# Substitutions in a nanobody directed at a Mediator subunit 15 KIX domain protein

The target was the Mediator complex subunit 15 KIX domain-containing protein from Filarioidea.

Target sequence: MFPWRQELSRERRLFILQRIRLILISGRCSWAQAIPSIDLHASLVAAERRAYDHARTFDSYVCLIFTFASHEARRRLQLQQRQQQMQEREVRGELSSDVSENAQL

Starting nanobody, numbered sequentially and not by an antibody scheme: QVQLVESGGGLVQAGDSLRLSCAASGRISDLWKMGWFRQAPGKERERVASILLIVDSTDYADSVKGRFTISRDNAKRTLYLQMNTLKPEDTAVYYCAARDINLPRYWGQGTQVTVSS

Co-folded model of the target and the binder:
């Protein structure tokens, strides 16, 4: 559909994604450092697919990868922090009767 | 944490060339995109040219394609804008901009380019 996609092979997409990952890992990127490496990888893969589907230009494709990846990583971090708070409440005995395994989302 | 300082602006005649420079300092290793914007009196700031540092991909506004060239010298930590065949419509304050991996945008102070007929 968009012309910029015709010049962008699957191998090139993977190369771009790896370049972005390397700069995030080697830099002082707070949101990338706050999340386990497996979740960072998953966030980047999801972000790249979403950016590929929505971007109208190659420039916006790269920009959207960063934006979508930071949003997904933030979402994953919030879920982890919620889970840690629930576990800490259980350790302290603060949960008397309401231990729910079915947190919706 | 990143400072950008533009230079190279001035007064020239239509058809002339100018080269703008943007010296970057501070935590520049985290930058993934740089570019040039311009703002003419009474108009909104517009993108002129950009470069994606991770893959050296450039992009230009239609109004400057074929006349302007963005480039970078990593050793000097300097971004350039070569402006050829200048027109009075190119008169503006030109700003250097950069984007960090943490997604803040940095701006320089701007340099005036004036192109007379």
């Amino acid at each position: 559909m968009f012309p910029w996609r015709q010049e962008l092979s699957r191998e090139r997409r993977l190369f771009i994604l790896q370049r972005i990952r390397l700069i995030l890992i080697s830099g002082r990127c707070s949101w990338a450092q706050a999340i386990p490496s497996i979740d960072l990888h998953a966030s980047l893969v999801a972000a790249e697919r979403r950016a590929y589907d929505h971007a109208r230009t190659f420039d916006s494709y790269v920009c959207l990868i960063f934006t979508f990846a930071s949003h997904e990583a933030r979402r994953r971090l919030q879920l982890q922090q919620r889970q840690q708070q629930m576990q800490e409440r259980e350790v302290r005995g603060e949960l008397s009767s309401d231990v729910s395994e079915n947190a919706q989302l | 944490q990143v400072q950008l300082v533009e230079s190279g602006g001035g007064l020239v005649q239509a058809g002339d060339s100018l080269r703008l420079s943007c010296a970057a300092s501070g935590r520049i290793s985290d930058l993934w995109k740089m570019g040039w914007f311009r703002q003419a009196p009474g108009k909104e700031r517009e993108r002129v040219a950009s470069i994606l540092l991770i893959v050296d991909s450039t992009d230009y506004a239609d109004s400057v394609k074929g006349r302007f060239t963005i480039s970078r010298d990593n050793a000097k930590r300097t971004l350039y804008l070569q402006m050829n065949t200048l027109k009075p419509e190119d008169t503006a304050v030109y700003y250097c901009a950069a984007r960090d991996i943490n997604l803040p945008r940095y701006w320089g102070q701007g340099t005036q380019v004036t192109v007379s007929s």

All structures and effects described here were computed, and none was measured experimentally.

1. Relative to the starting design, Arg27Lys in CDR1 with Asn102Trp in CDR3 made the nanobody a poorer predicted binder. Arg27 had rested against target Arg28, while Asn102 had hydrogen-bonded to the backbone of target Arg28 and Ser30. The mutant could not be placed reliably. A bulky indole may be a poor replacement for a small amide at this target loop, although the two substitutions were not separated.

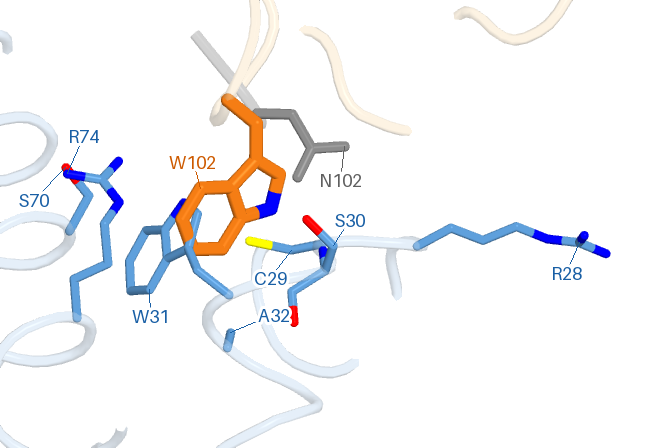
Asn102Trp, overlaid on the earlier pose near target Arg28, Cys29, Ser30 and Trp31, with the old side chain gray, the new one orange and target residues blue. Only one of the repeated predictions is pictured each time, with dashes for its possible hydrogen bonds; a bond that most other predictions lack is treated as absent in the text.

2. Following Ile54Gly in CDR2, the nanobody was predicted to bind much more weakly. Ile54 had packed against target Ile20 and Ile23 and formed a backbone hydrogen bond to target Arg19. No dependable pose emerged with glycine, which probably left this hydrophobic helix surface uncovered and loosened the binder's loop.

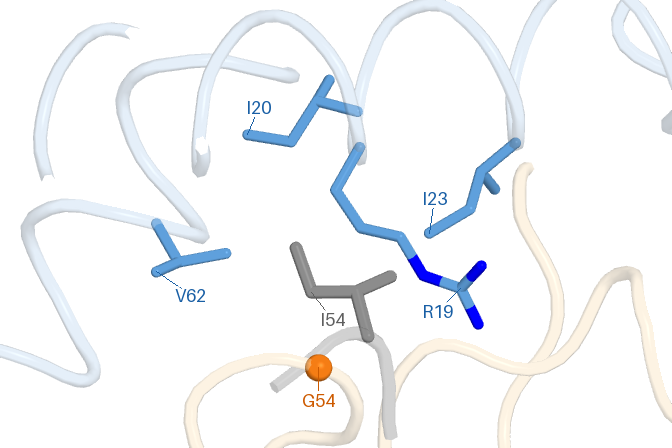
Ile54Gly beside target Arg19, Ile20, Ile23 and Val62.

3. According to the prediction, Ser29Tyr with Asp30Ile made the binder worse at holding the target. Both original CDR1 residues had only grazed target Ile23, with Asp30 also near target Gly27 and Arg28. The mutant's position was uncertain, and such light original contacts did not explain the loss.

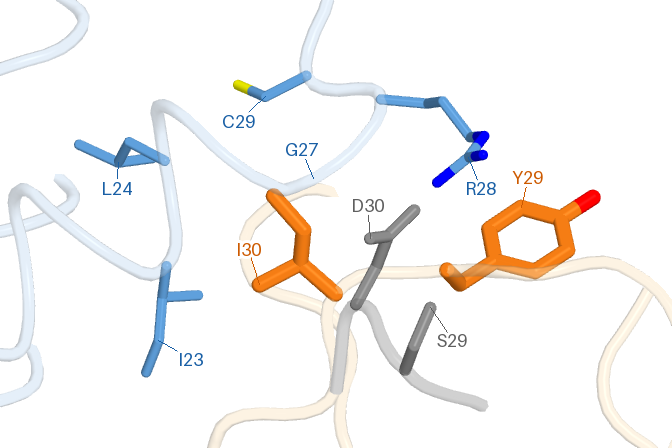
Ser29Tyr and Asp30Ile near target Ile23, Gly27 and Arg28.

4. The Trp32Tyr mutant looked like a large improvement in predicted binding and became the best design so far. In CDR1, Trp32 had covered target Val62, Cys63 and Phe66. Tyrosine kept only the last two, but binder Ile101 and Leu103 now also reached Phe66. The smaller ring may have allowed CDR3 to close around this aromatic target residue.

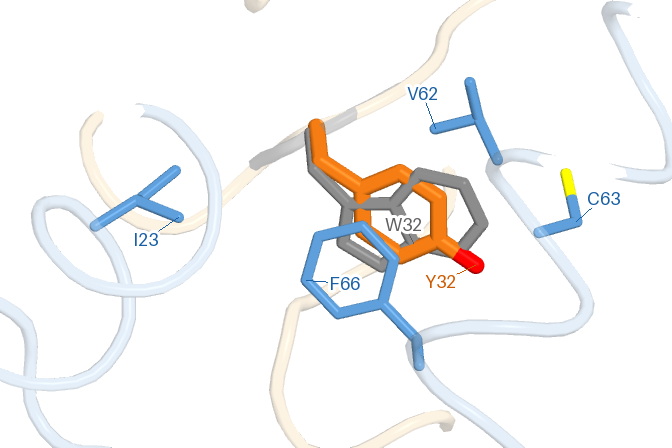
Trp32Tyr against target Val62, Cys63 and Phe66.

5. Relative to the best design so far, Asp30Gly with Ser57Asn gave a better predicted binder, and both were carried forward. Gly30 remained at the edge of target Ile23 and Gly27, and Asn57 in CDR2 lay against target Phe58 as serine had. Binder Arg27 and Asn102 lost their contacts with target Arg28. This removed a hydrogen bond and some packing but also separated two positive charges, which may have helped. Neither substitution could be credited alone.

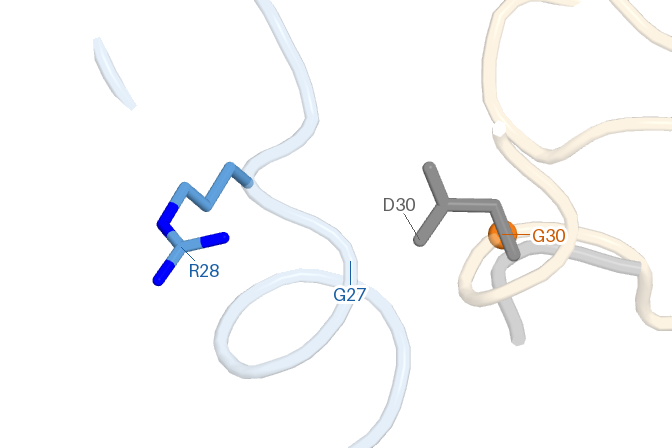
Asp30Gly near target Gly27 and Arg28.

6. Following Asn102Leu and Leu103Ile in CDR3, binding was expected to be much weaker. Asn102 had hydrogen-bonded to both the backbone and side chain of target Ser30, and Leu103 had leaned on target Phe66. The mutant had no well-defined placement. Leucine cannot reproduce the amide's hydrogen bonds, a plausible cause, though the altered branching at 103 may also have mattered.

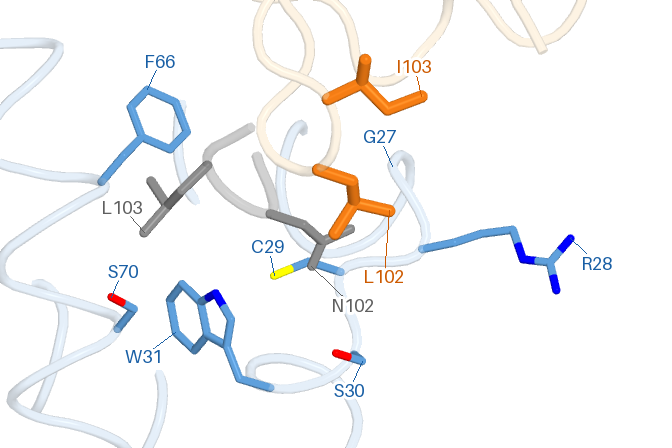
Asn102Leu and Leu103Ile near target Cys29, Ser30, Trp31 and Phe66.

7. In the prediction, Arg99Met left the binder far worse at holding the target. Arg99 in CDR3 had only brushed target Cys63 and Thr67, and methionine made no consistent contact. Elsewhere, binder Lys33 left target Cys63, while binder Ile101 and Asn102 lost backbone-mediated hydrogen bonds to target Trp31 and Ser30, respectively. These indirect losses suggested that the arginine helped position its neighbours.

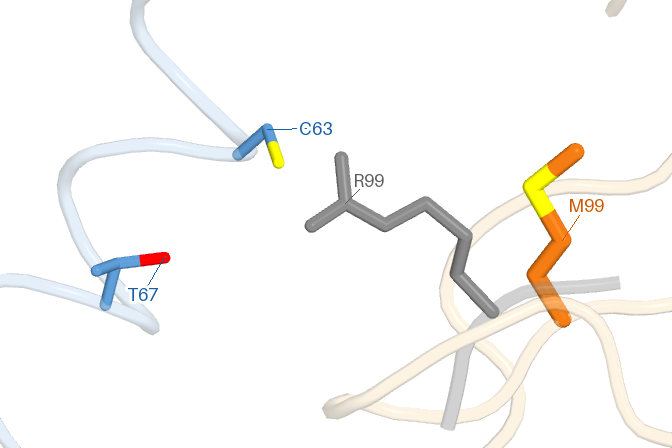
Arg99Met near target Cys63 and Thr67.

8. The Ile54Val and Ile101Ser mutant appeared to be an improvement in modelled binding and became the best design so far. Val54 retained the backbone hydrogen bond to target Arg19 and the packing on target Ile20, Ile23 and Phe66, trading packing on Arg19 for target Val62. In CDR3, Ser101 gave up target Ile23, Leu24 and Gly27 but kept Cys29, Phe66 and the backbone hydrogen bond to Trp31. Binder Ser29 gained packing and a hydrogen bond at target Ser26, and binder Val55 reached target Phe15, although binder Lys33 lost target Cys63. Together, the smaller side chains may have let the loops settle more favorably.

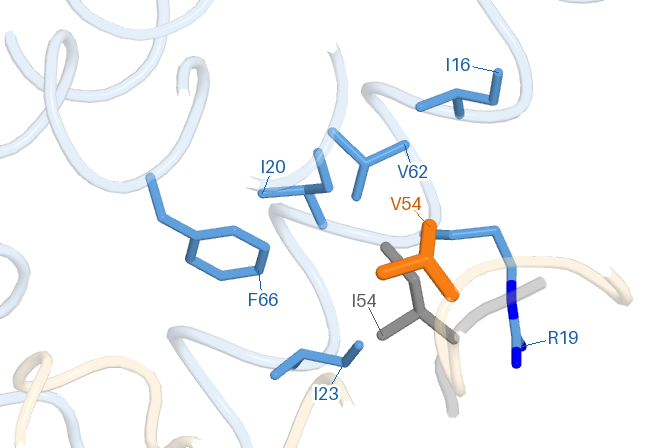
Ile54Val among target Arg19, Ile20, Ile23, Val62 and Phe66.

9. Compared with the best design so far, Leu31Tyr with Ser101Trp produced a much poorer predicted binder. Leu31 in CDR1 had made only glancing contact with target Ile23, whereas Ser101 had been seated at target Cys29, Trp31 and Phe66. No reliable arrangement was obtained. Either larger ring could have crowded the interface.

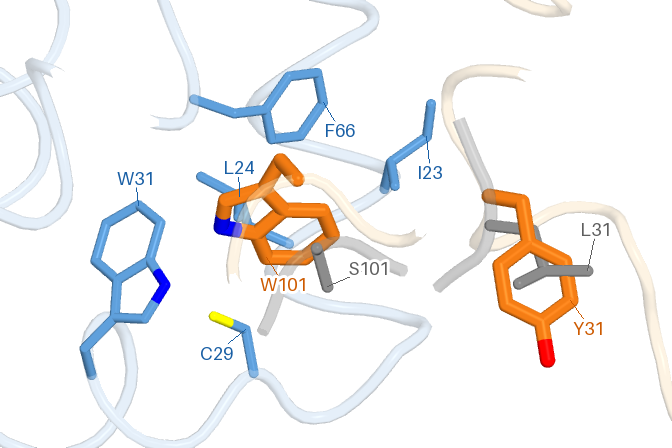
Leu31Tyr and Ser101Trp, overlaid on the earlier pose near target Ile23, Cys29, Trp31 and Phe66.

10. Following Gly30Lys and Ser101Arg, the nanobody was computed to bind much more weakly. Gly30 had skirted target Ile23 and Gly27, and Ser101 had adjoined target Cys29 and Phe66. The mutant's pose was unresolved. Long, positively charged side chains probably suited this largely nonpolar surface poorly, particularly with target Arg28 nearby.

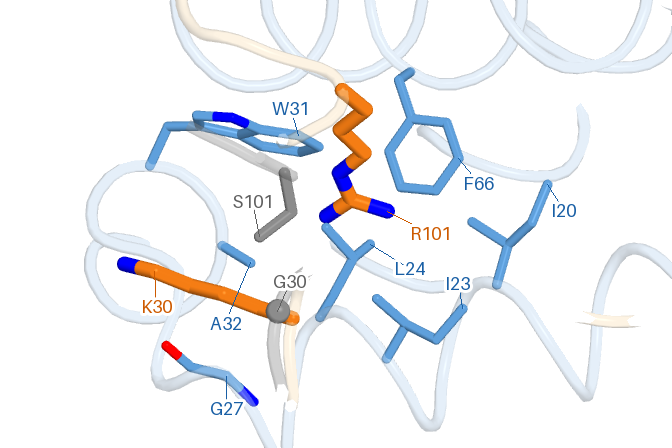
Gly30Lys and Ser101Arg, overlaid on the earlier pose near target Ile23, Gly27, Trp31 and Phe66.

11. According to the prediction, Arg27Tyr with Leu53Val made the binder much worse at holding the target. Arg27 had again been close to the like-charged target Arg28. Tyr27 instead packed along target Gly27, Arg28 and Cys29 and hydrogen-bonded to the backbone of target Arg28 and Ser30. Val53 in CDR2, like leucine, scarcely met target Arg19. However, binder Ser29 lost packing and a hydrogen bond at target Ser26, and binder Val55 left target Phe15. The local gains may have come at the cost of the wider fit.

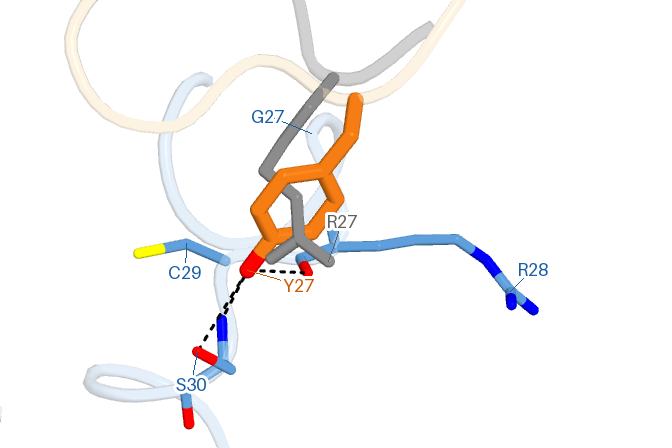
Arg27Tyr beside target Gly27, Arg28, Cys29 and Ser30, with the earlier binder overlaid on the new pose.

12. The Val54Gln and Val55Leu mutant looked like a large step backward in predicted binding. Val54 had occupied the patch formed by target Ile20, Ile23, Val62 and Phe66, and Val55 had touched target Phe15 and Phe58. The mutant could not be positioned with confidence. Burying a polar amide at 54 was probably costly, and leucine may have been too long for 55.

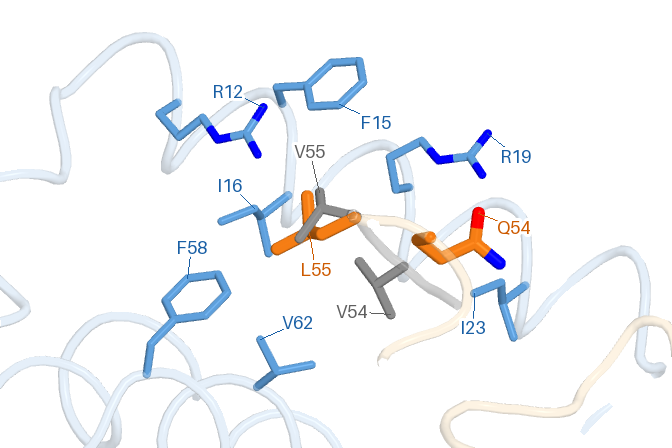
Val54Gln and Val55Leu, overlaid on the earlier pose near target Phe15, Ile23, Phe58 and Val62.

13. Relative to the best design so far, Ser29Arg with Leu52Ile gave a poorer predicted binder. Arg29 still lay against target Ser26 but lacked serine's hydrogen bonds to it. Ile52 in CDR2 kept target Asp59 and Val62 but, unlike leucine, missed Phe58. Either loss could have outweighed the new packing of binder Val54 on target Arg19.

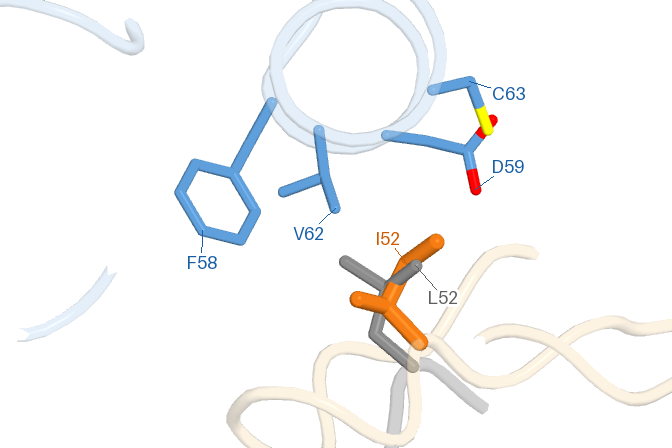
Leu52Ile beside target Phe58, Asp59 and Val62.

14. Following Ser29Trp, the nanobody was predicted to bind much more weakly. Tryptophan rested on target Cys29 and abandoned both the packing and the hydrogen bonds at target Ser26. This single substitution suggested that a small polar residue suited the end of that target helix better than a large ring.

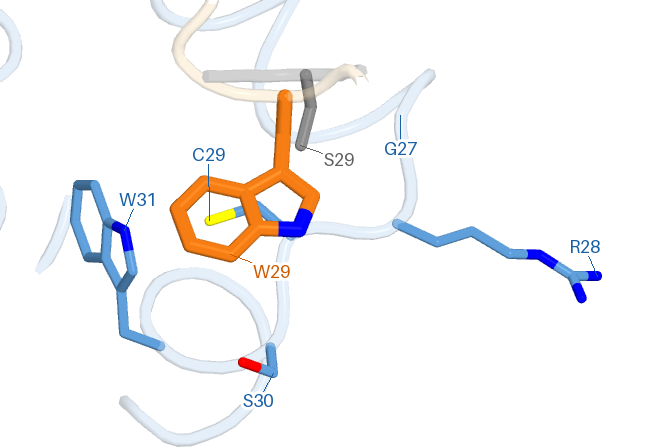
Ser29Trp near target Gly27, Arg28 and Cys29, with the earlier binder overlaid on the new pose.

15. As modelled, Ser29Arg with Tyr32Trp made the binder worse at holding the target. Arg29 again touched target Ser26 without hydrogen-bonding to it. The restored Trp32 added target Ile23 and Val62 to the existing contacts with Cys63 and Phe66. As in the starting design, tryptophan's broader coverage brought no evident advantage, although its effect here was confounded with that of the arginine.

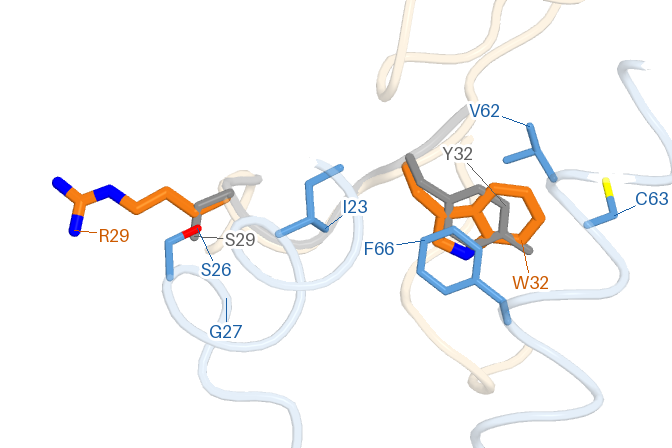
Ser29Arg and Tyr32Trp near target Ile23, Ser26, Val62, Cys63 and Phe66.

16. The Tyr32Met mutant amounted to a large setback in computed binding. Methionine touched target Cys63 and Phe66 just as tyrosine had, and binder Val54 gained packing on target Arg19. However, binder Ser101 and Asn102 both left target Cys29, and Ser101 lost its backbone hydrogen bond to target Trp31. The rigid ring may have supported CDR3 in a way that a flexible chain could not.

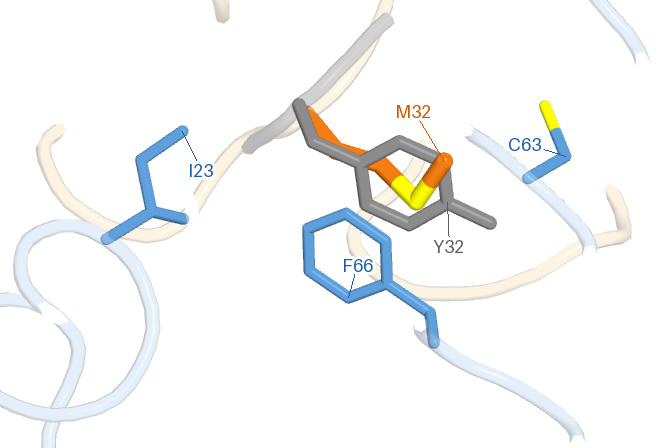
Tyr32Met against target Cys63 and Phe66.

17. Against the best design so far, Gly30Ser with Val55Pro yielded a much poorer predicted binder. Gly30 had been marginal to target Ile23 and Gly27, while Val55 had packed against target Phe15 and Phe58. No trustworthy pose was found. Proline restricts the backbone and may have distorted CDR2, but a contribution from replacing the glycine could not be excluded.

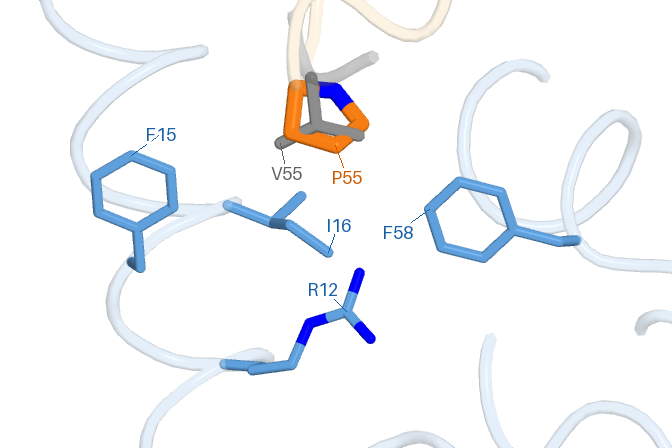
Val55Pro near target Phe15 and Phe58.

18. Following Ser29Thr and Asn57Val, binding was expected to be weaker. Thr29 preserved the packing and hydrogen bonds at target Ser26, and Val57 stayed on target Phe58. Binder Tyr32 and Val54 even gained packing on target Ile23 and Arg19, respectively. The contacts therefore did not account for the decline.

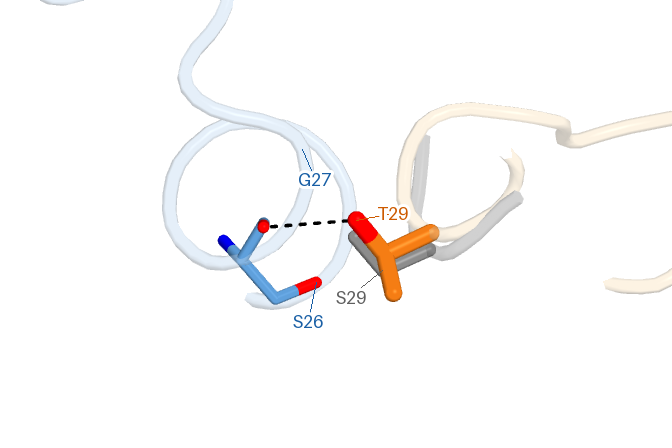
Ser29Thr beside target Ser26 and Gly27.

The best design overall was mutant 8, which carried Asp30Gly, Trp32Tyr, Ile54Val, Ser57Asn and Ile101Ser. It was predicted to bind far better than the starting nanobody, and its interface was modelled with confidence.

Final sequence: QVQLVESGGGLVQAGDSLRLSCAASGRISGLYKMGWFRQAPGKERERVASILLVVDNTDYADSVKGRFTISRDNAKRTLYLQMNTLKPEDTAVYYCAARDSNLPRYWGQGTQVTVSS

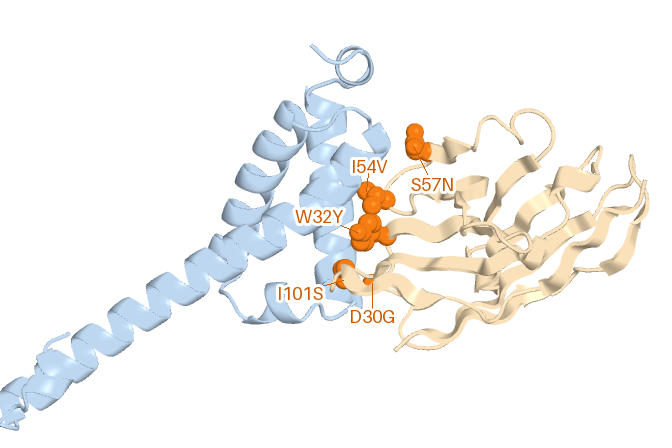
The final complex, with the target pale blue, the binder pale orange and the side chains that differ from the start shown as orange spheres.

For this target, the predictions favored moderately sized side chains on the hydrophobic helix surfaces. Binder Val54 covered target Ile20, Ile23, Val62 and Phe66 and held Arg19 through its backbone. Beside it, binder Leu52, Val55 and Asn57 surrounded target Phe58, and binder Lys33 formed a salt bridge with target Asp59, although Lys33 was never varied. At binder position 32, tyrosine was preferred to both tryptophan and methionine against target Cys63 and Phe66.

Around the target loop, the predictions favored small polar residues: binder Ser29 at target Ser26, binder Ser101 at target Cys29 and Trp31, and binder Asn102 at target Ser30. Binder Arg99 appeared worth keeping despite its minimal direct contact. Single substitutions argued against tryptophan at 29, glycine at 54 and methionine at 32 or 99. Paired substitutions argued less directly against bulky or positively charged residues at 30 and 101, hydrophobic residues at 102, glutamine at 54 and proline at 55. Extra contacts at one position were no guarantee of better predicted binding, especially when neighbouring residues lost theirs.